# Reshaping a minibinder for ribonuclease 3

Our target was ribonuclease 3 from Cyanobacteriota.

Target sequence: MIHPLNIKLLEAKQAIAISGFSRDDLLSLALTDLSTLQLPLVSEQERQTIVLQYRRLAFLGDRLLDAILADYLFTTHPELTNQDLDAWRQDVTCRESLTRFAVQLGLPGFCSSWNRPNRKPPEEEPGVYGEMFEALVAVIYLDGNRSFERVYRWVCDRFIQDAVELFEEAHESDEDFDGTITTRDYLDMIGLDGFSNYGWAPGDDDD

Starting binder: FGNYKKLLRFLPIPLTPEEKEAVLKLFDEAEAELEKEYKELMEKAKSNADKYRIFKEYKMARADLRLYKRVFKRRHFQ

Structure prediction before any mutation:
């Protein structure tokens, strides 16, 4: 199997900077850009197996990020309602935000597509690099024998504090808006003006 | 609002001192372009709901761009 040949594994291990990291097999999988899995480099069966394993890592990492963010916000922002917590979580863990985290680590330069001609810039591939970051989170969790605290600290110390501060700044500026938003305006914004598909909880903070 | 996202590519790569200063200017130009785009969209908006949506998107994009610049400075000047 030759798809791992283009992964800069040593550089990736240096960038994640985890003492005693040993799961090189999982890190190599997480750094696999799925677009590099084409004939004749891998068989269709090999590709399907690798895609399955990669997607399962990303699924686990996605759930871990949700838990990490919820834990962080629960602790640092006790004034937030559950709706606020969920909204901030969605903003902080969106694919664009996760792509920024991946680029901060340098992952596009280490992954299997690092030297491909015609490779799109990372900001044009949030589905690729956002998912790669999720897979990496799962790898760190599994390498640490499922230590939530170890992956929690790694993610929060490097990325989450900055991302939460970004969203605090953006939300504190709402008072600069020169206009009035009615309840009907708000419903139009979120597509609930007909009430046929409500998911809006009564008691949300309306201005 | 998205043209500033191309600056993301400069975060992890080594740069000469002259290149670092050039990228800082690109960050400043990107913020000015974002503000110009914001003002143009606000002039075209027809409802307060549209204006508020544009305002929120602009504030998020500006905060994101400033975060990119801060990360860039931390990585290349520290």

Every structure and binding effect described here was computed, not measured.

## Helix 1 and the target's Val103 and Glu123

Let's begin with P12Y, in the binder's helix 1, where Pro12 rested against the target's Val103. The variant ranked worse than the starting design, which remained the current lead. No reliable pose emerged, so we can't say what the tyrosine touched.

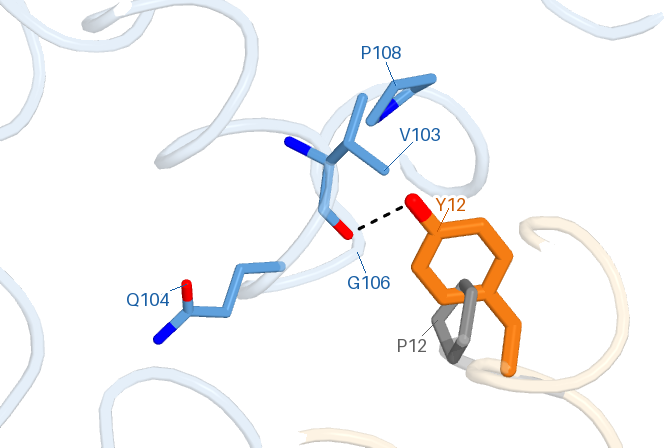
P12Y near the target's Val103, Gln104, Gly106 and Pro108, with the old side chain gray, the new one orange and target residues blue. Dashes in these pictures mark polar contacts in a single prediction; the text counts only contacts that most of the models share.

The next trial combined R9K, K36A and H76F. Arg9 lay against the target's Pro121 and formed a salt bridge with its Glu123, while the binder's Lys36 and His76 had no lasting target contact. Computed binding went down, and the pose was uncertain. Perhaps the shorter lysine reached Glu123 less easily, though the other swaps could have affected the fold.

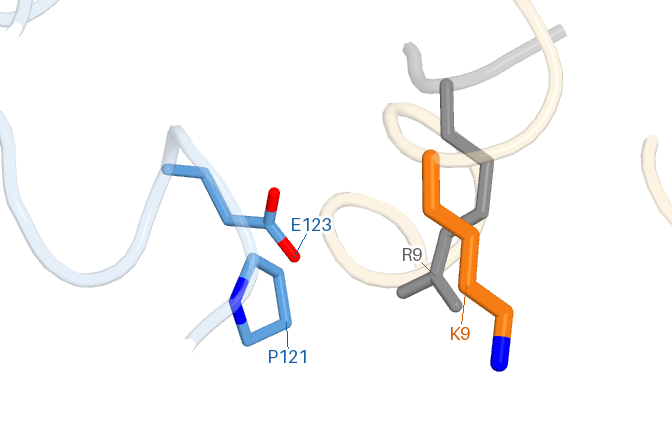
R9K beside the target's Pro121 and Glu123.

## Along helix 3

Now take N48K, D64W and R74L, all in helix 3. Asn48 hydrogen-bonded to the backbone of the target's Thr180, Asp64 paired with its Arg100 and touched Leu166, and Arg74 paired with its Asp162. The combination was predicted to be harmful. It gave no dependable pose, plausibly because it removed the charges behind both salt bridges.

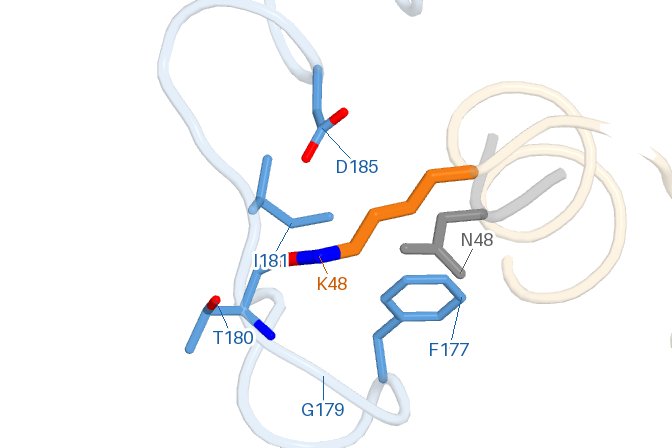
N48K near the target's Phe177, Thr180, Ile181 and Asp185.

What about K5R, N48E and Y52R? Lys5 touched the target's Glu123, and Asn48 met its Thr180 backbone. Tyr52 hydrogen-bonded to the target's Asp174 and nestled among Phe177, Ile181 and Met189. This variant was inferior by the score and could not be placed with confidence. Putting a charge among those hydrophobic side chains was one likely cost.

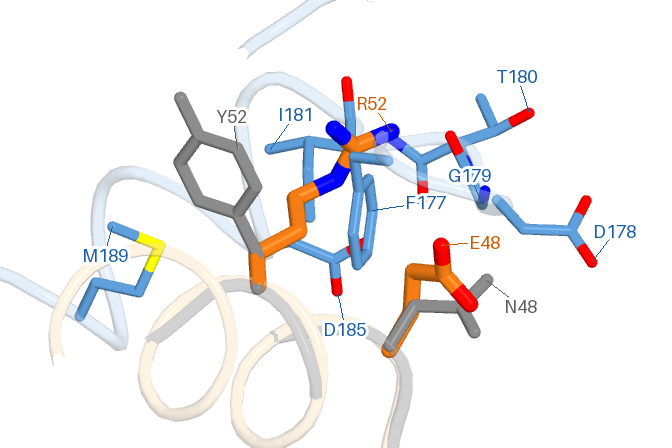
Y52R and N48E, laid onto the earlier design's pose, near the target's Phe177, Thr180, Ile181 and Met189.

## Hydrophobic contacts on helices 1 and 3

Back in helix 1, L11F enlarged a leucine that leaned on the target's Val103. It ranked worse. With no trustworthy pose, the contacts offered no explanation.

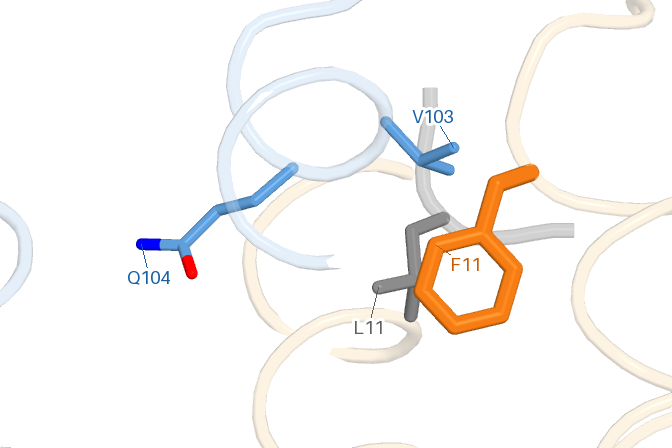
L11F beside the target's Val103 and Gln104.

Y52V changed only the tyrosine that met the target's Asp174, Phe177, Ile181 and Met189. Computed binding fell, and the binder's placement was unclear. Valine has neither the ring nor the hydroxyl. Together with the arginine result, this suggested that the site favored a broad aromatic side chain, possibly with a polar tip.

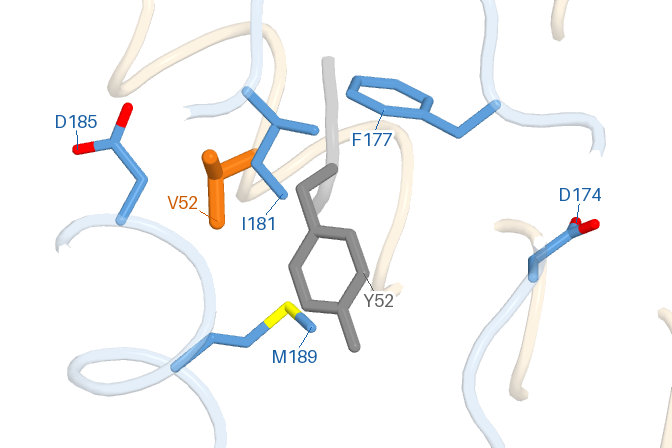
Y52V among the target's Asp174, Phe177, Ile181 and Met189.

Then came L11F, P12Y and D64E together. Leu11 and Pro12 both touched the target's Val103, while Asp64 paired with its Arg100 and lay against Leu166. This design ranked far better and became the current lead.

Phe11 stayed on Val103, and Tyr12 spread across the target's Gly106, Pro108, Gly109 and Pro122. Glycines and prolines can offer a good resting surface for a flat ring. Glu64 kept the salt bridge and also lay against Arg100. Elsewhere, the binder's Ala63 gained contact with the target's Glu169, while Leu8 lost the target's Glu123 and Arg9 lost both its partners.

Remember that L11F and P12Y had each ranked worse alone. They may have needed each other, or the longer glutamate may have made the difference. D64E was never tried alone, so the credit belongs to the set.

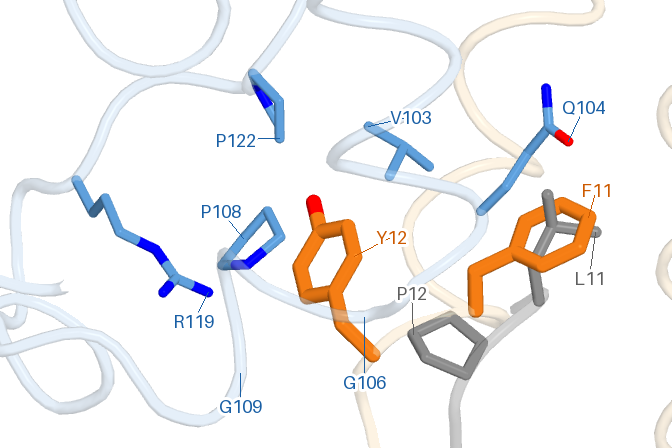
P12Y and L11F near the target's Val103, Gly106, Pro108, Gly109 and Pro122.

## The middle of helix 3

M60F replaced a methionine that, in the current lead, touched the target's Leu166, Phe167 and Ala170. The swap was predicted to be helpful and was carried forward. Phe60 met the same neighbors, so a larger, stiffer side chain probably covered this hydrophobic patch more snugly. The binder's Glu64 lost its packing against the target's Arg100 but kept the salt bridge.

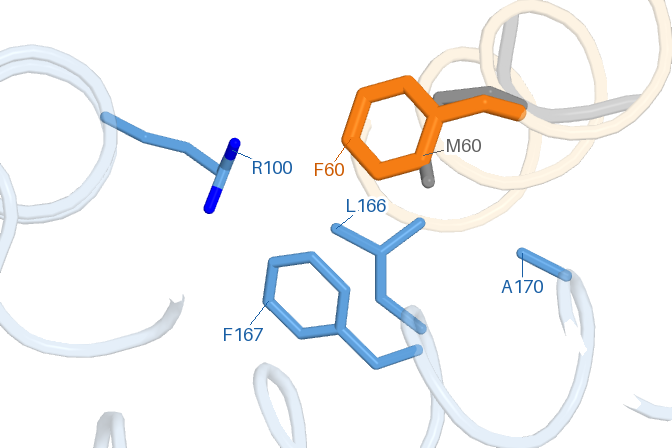
M60F among the target's Arg100, Leu166, Phe167 and Ala170.

Consider next F11S, F60I and L67V. Phe11 sat on the target's Val103, Phe60 on the patch we just met, and Leu67 on the target's Asp162 and Leu166. Computed binding dropped sharply, with no credible pose. Each swap shrank a hydrophobic side chain, so lost packing seemed likely, though we can't divide the blame.

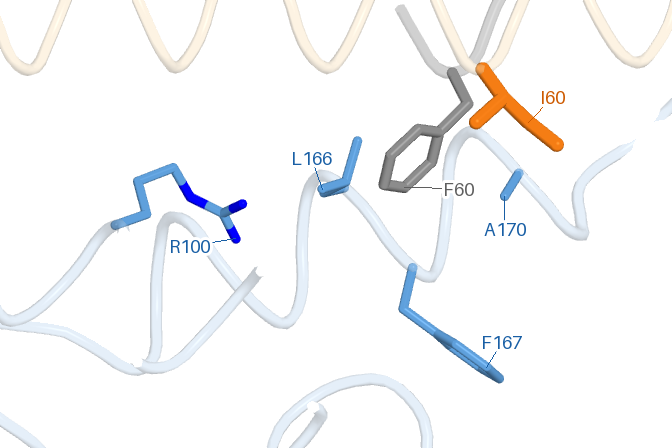
F60I near the target's Arg100, Leu166, Phe167 and Ala170.

F55M exchanged a ring lying on the target's Ser173, Asp176 and Phe177 for a flexible chain. By the score, it was inferior to the current lead. Met55 kept Ser173 and Phe177 but lost Asp176, although the binder's Leu8 and Glu64 regained packing with the target's Glu123 and Arg100, respectively. The ring presumably covered this surface more fully.

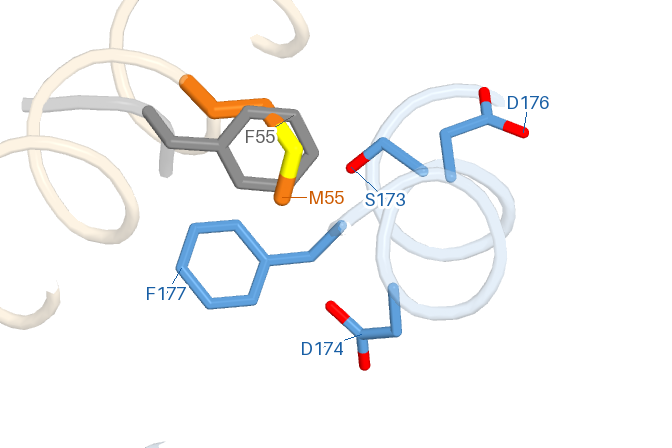
F55M beside the target's Ser173, Asp174, Asp176 and Phe177.

## The binder's N-terminus and helix 1

F1M altered the binder's first residue, which sat in a loop without any persistent target contact. Computed binding went up, making this the current lead. Met1 found no steady partner either, and the binder's Arg75 lost a hydrogen bond to the backbone of the target's Gln104. The contacts did not explain the gain.

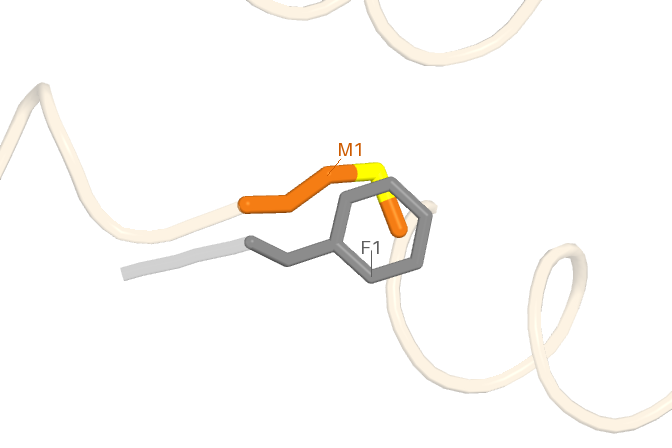
F1M, with no target residue close enough to be drawn.

The following trial joined F11A, Y12N and R66N. Phe11 touched the target's Val103, Tyr12 covered its glycine and proline patch, and Arg66 formed a salt bridge with its Glu169. The variant ranked far worse.

Ala11 made no lasting contact. Asn12 hydrogen-bonded to the target's backbone at Val103 and Gln104 but kept only Gly106 from the patch, and Asn66 held Glu169 by a hydrogen bond. The binder's Leu8 and Arg75 also picked up the target's Gln104, and Ala63 its Ala170. Apparently these additions could not replace the rings and the charge pair.

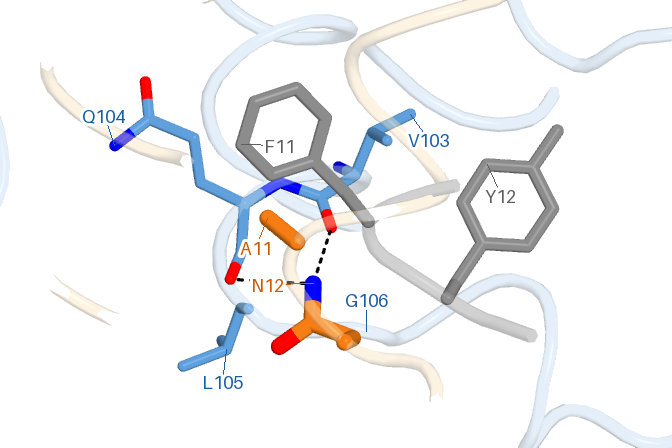
Y12N and F11A, with the old binder laid onto the new pose, near the target's Val103, Gln104, Leu105 and Gly106.

How about F11M alone, at that same contact with the target's Val103? It was predicted to be harmless, ranking about level, and the current lead kept Phe11. Met11 still touched Val103, which gained the binder's Tyr68 as a neighbor and lost its Leu8. In this background, a sizable hydrophobic side chain seemed sufficient, even without a ring.

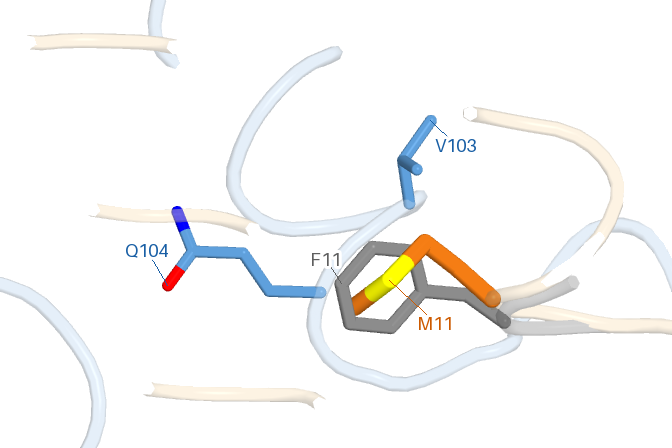
F11M beside the target's Val103 and Gln104.

L8I turned another residue on the target's Val103 into its isomer. The result was far inferior by the score. Ile8 still touched Val103, but the binder's Tyr12 lost the target's Gly109 and Pro122. Isoleucine branches closer to the backbone, which may have shifted helix 1 enough to unseat the tyrosine a turn away.

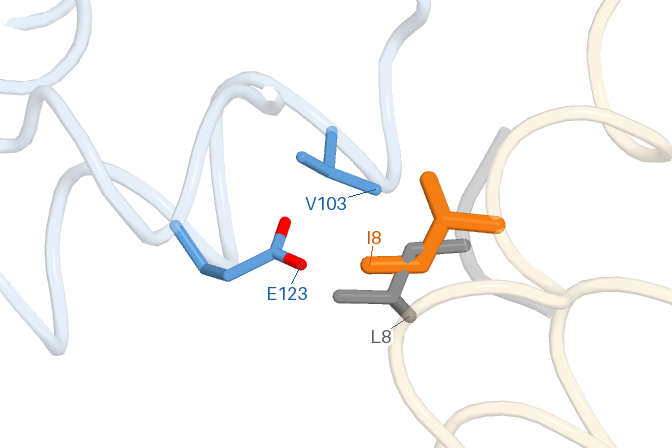
L8I near the target's Val103 and Glu123.

## Helix 3 and its charged neighbors

Let's return to helix 3 with F60L, E64K and L67P. Phe60 covered the target's Leu166, Phe167 and Ala170, Glu64 lay against and paired with its Arg100, and Leu67 touched its Asp162 and Leu166. These swaps were predicted to be very harmful, and no reliable pose emerged. Lysine could have repelled Arg100, proline could have broken the helix, and leucine offered less surface than the ring.

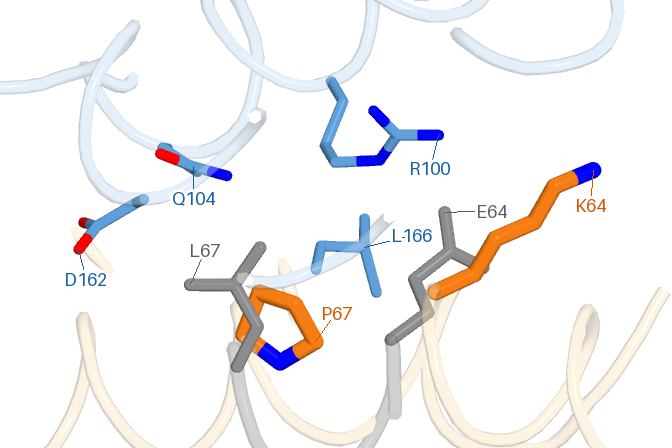
L67P and E64K, laid onto the earlier design's pose, near the target's Arg100, Gln104, Asp162 and Leu166.

A49S, K59L and V71R changed residues resting on the target's Asp185, Ser173 and Gln104, respectively. Computed binding fell steeply, leaving the pose uncertain. A long, charged arginine may have fitted poorly in valine's place, but no trial isolated it.

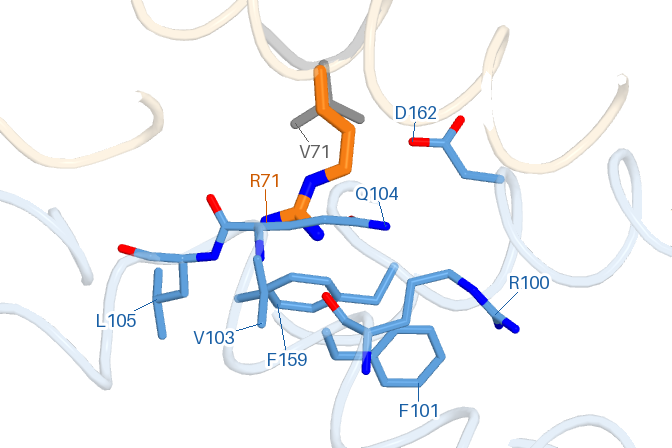
V71R, laid onto the earlier design's pose, near the target's Arg100, Gln104, Phe159 and Asp162.

K56R replaced a lysine that lay along the target's Asp174 and formed a salt bridge with it. The ranking hardly moved, so Lys56 stayed. Arg56 kept the bridge without the packing, and the binder's Arg75 regained its hydrogen bond to the target's Gln104 backbone. Either positive side chain appeared to serve.

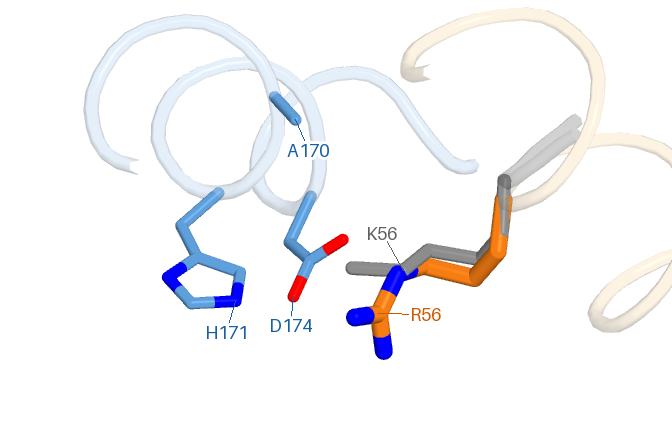
K56R beside the target's Ala170, His171 and Asp174.

A49Q lengthened a side chain touching the target's Asp185. Computed binding was essentially unchanged, and the current lead stood. Gln49 met the target's Met189 instead, suggesting room for an exchange of contacts with little net effect.

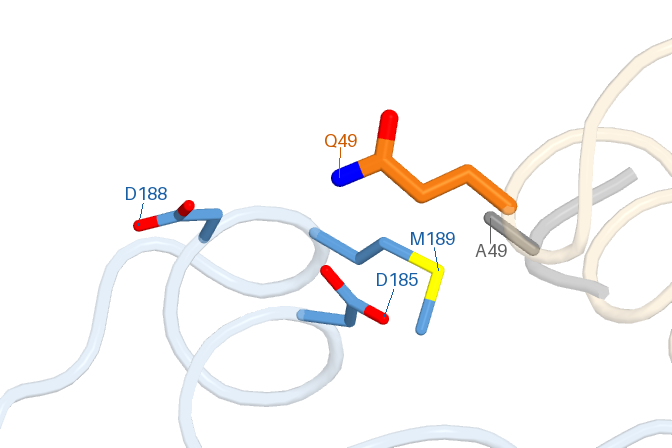
A49Q near the target's Asp185, Asp188 and Met189.

## The whole interface

The best design overall carried F1M, L11F, P12Y, M60F and D64E. It ranked far better than the start, and its interface was predicted with confidence.

Final binder: MGNYKKLLRFFYIPLTPEEKEAVLKLFDEAEAELEKEYKELMEKAKSNADKYRIFKEYKFARAELRLYKRVFKRRHFQ

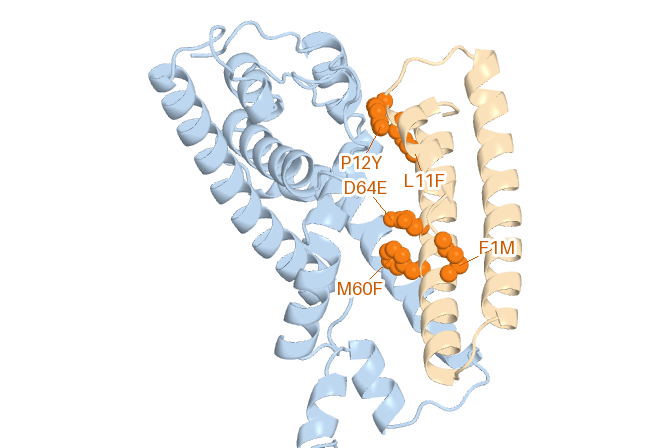
The final complex, with the target pale blue, the binder pale orange and the side chains that differ from the start as orange spheres.

So what did this target want from a binder? On helix 1, the predictions favored leucine at position 8 and phenylalanine or methionine at 11 against the target's Val103, with tyrosine at 12 over its glycine and proline patch. Phe11 and Tyr12 were favored when introduced together with Glu64, though neither was on its own.

On helix 3, they favored aromatic rings: Tyr52 and Phe55 around the target's Phe177, and Phe60 against its Leu166, Phe167 and Ala170. The best model also matched charges, with Glu64 facing the target's Arg100, and Lys56, Arg66 and Arg74 facing its Asp174, Glu169 and Asp162. Arginine did about as well at binder position 56, and position 49 tolerated glutamine.

The predictions argued against trading the rings at binder positions 52 and 55 for smaller side chains, and against isoleucine at 8. Less directly, since those swaps came in groups, they also argued against shrinking several hydrophobic contacts at once, removing or reversing paired charges, and putting proline inside helix 3.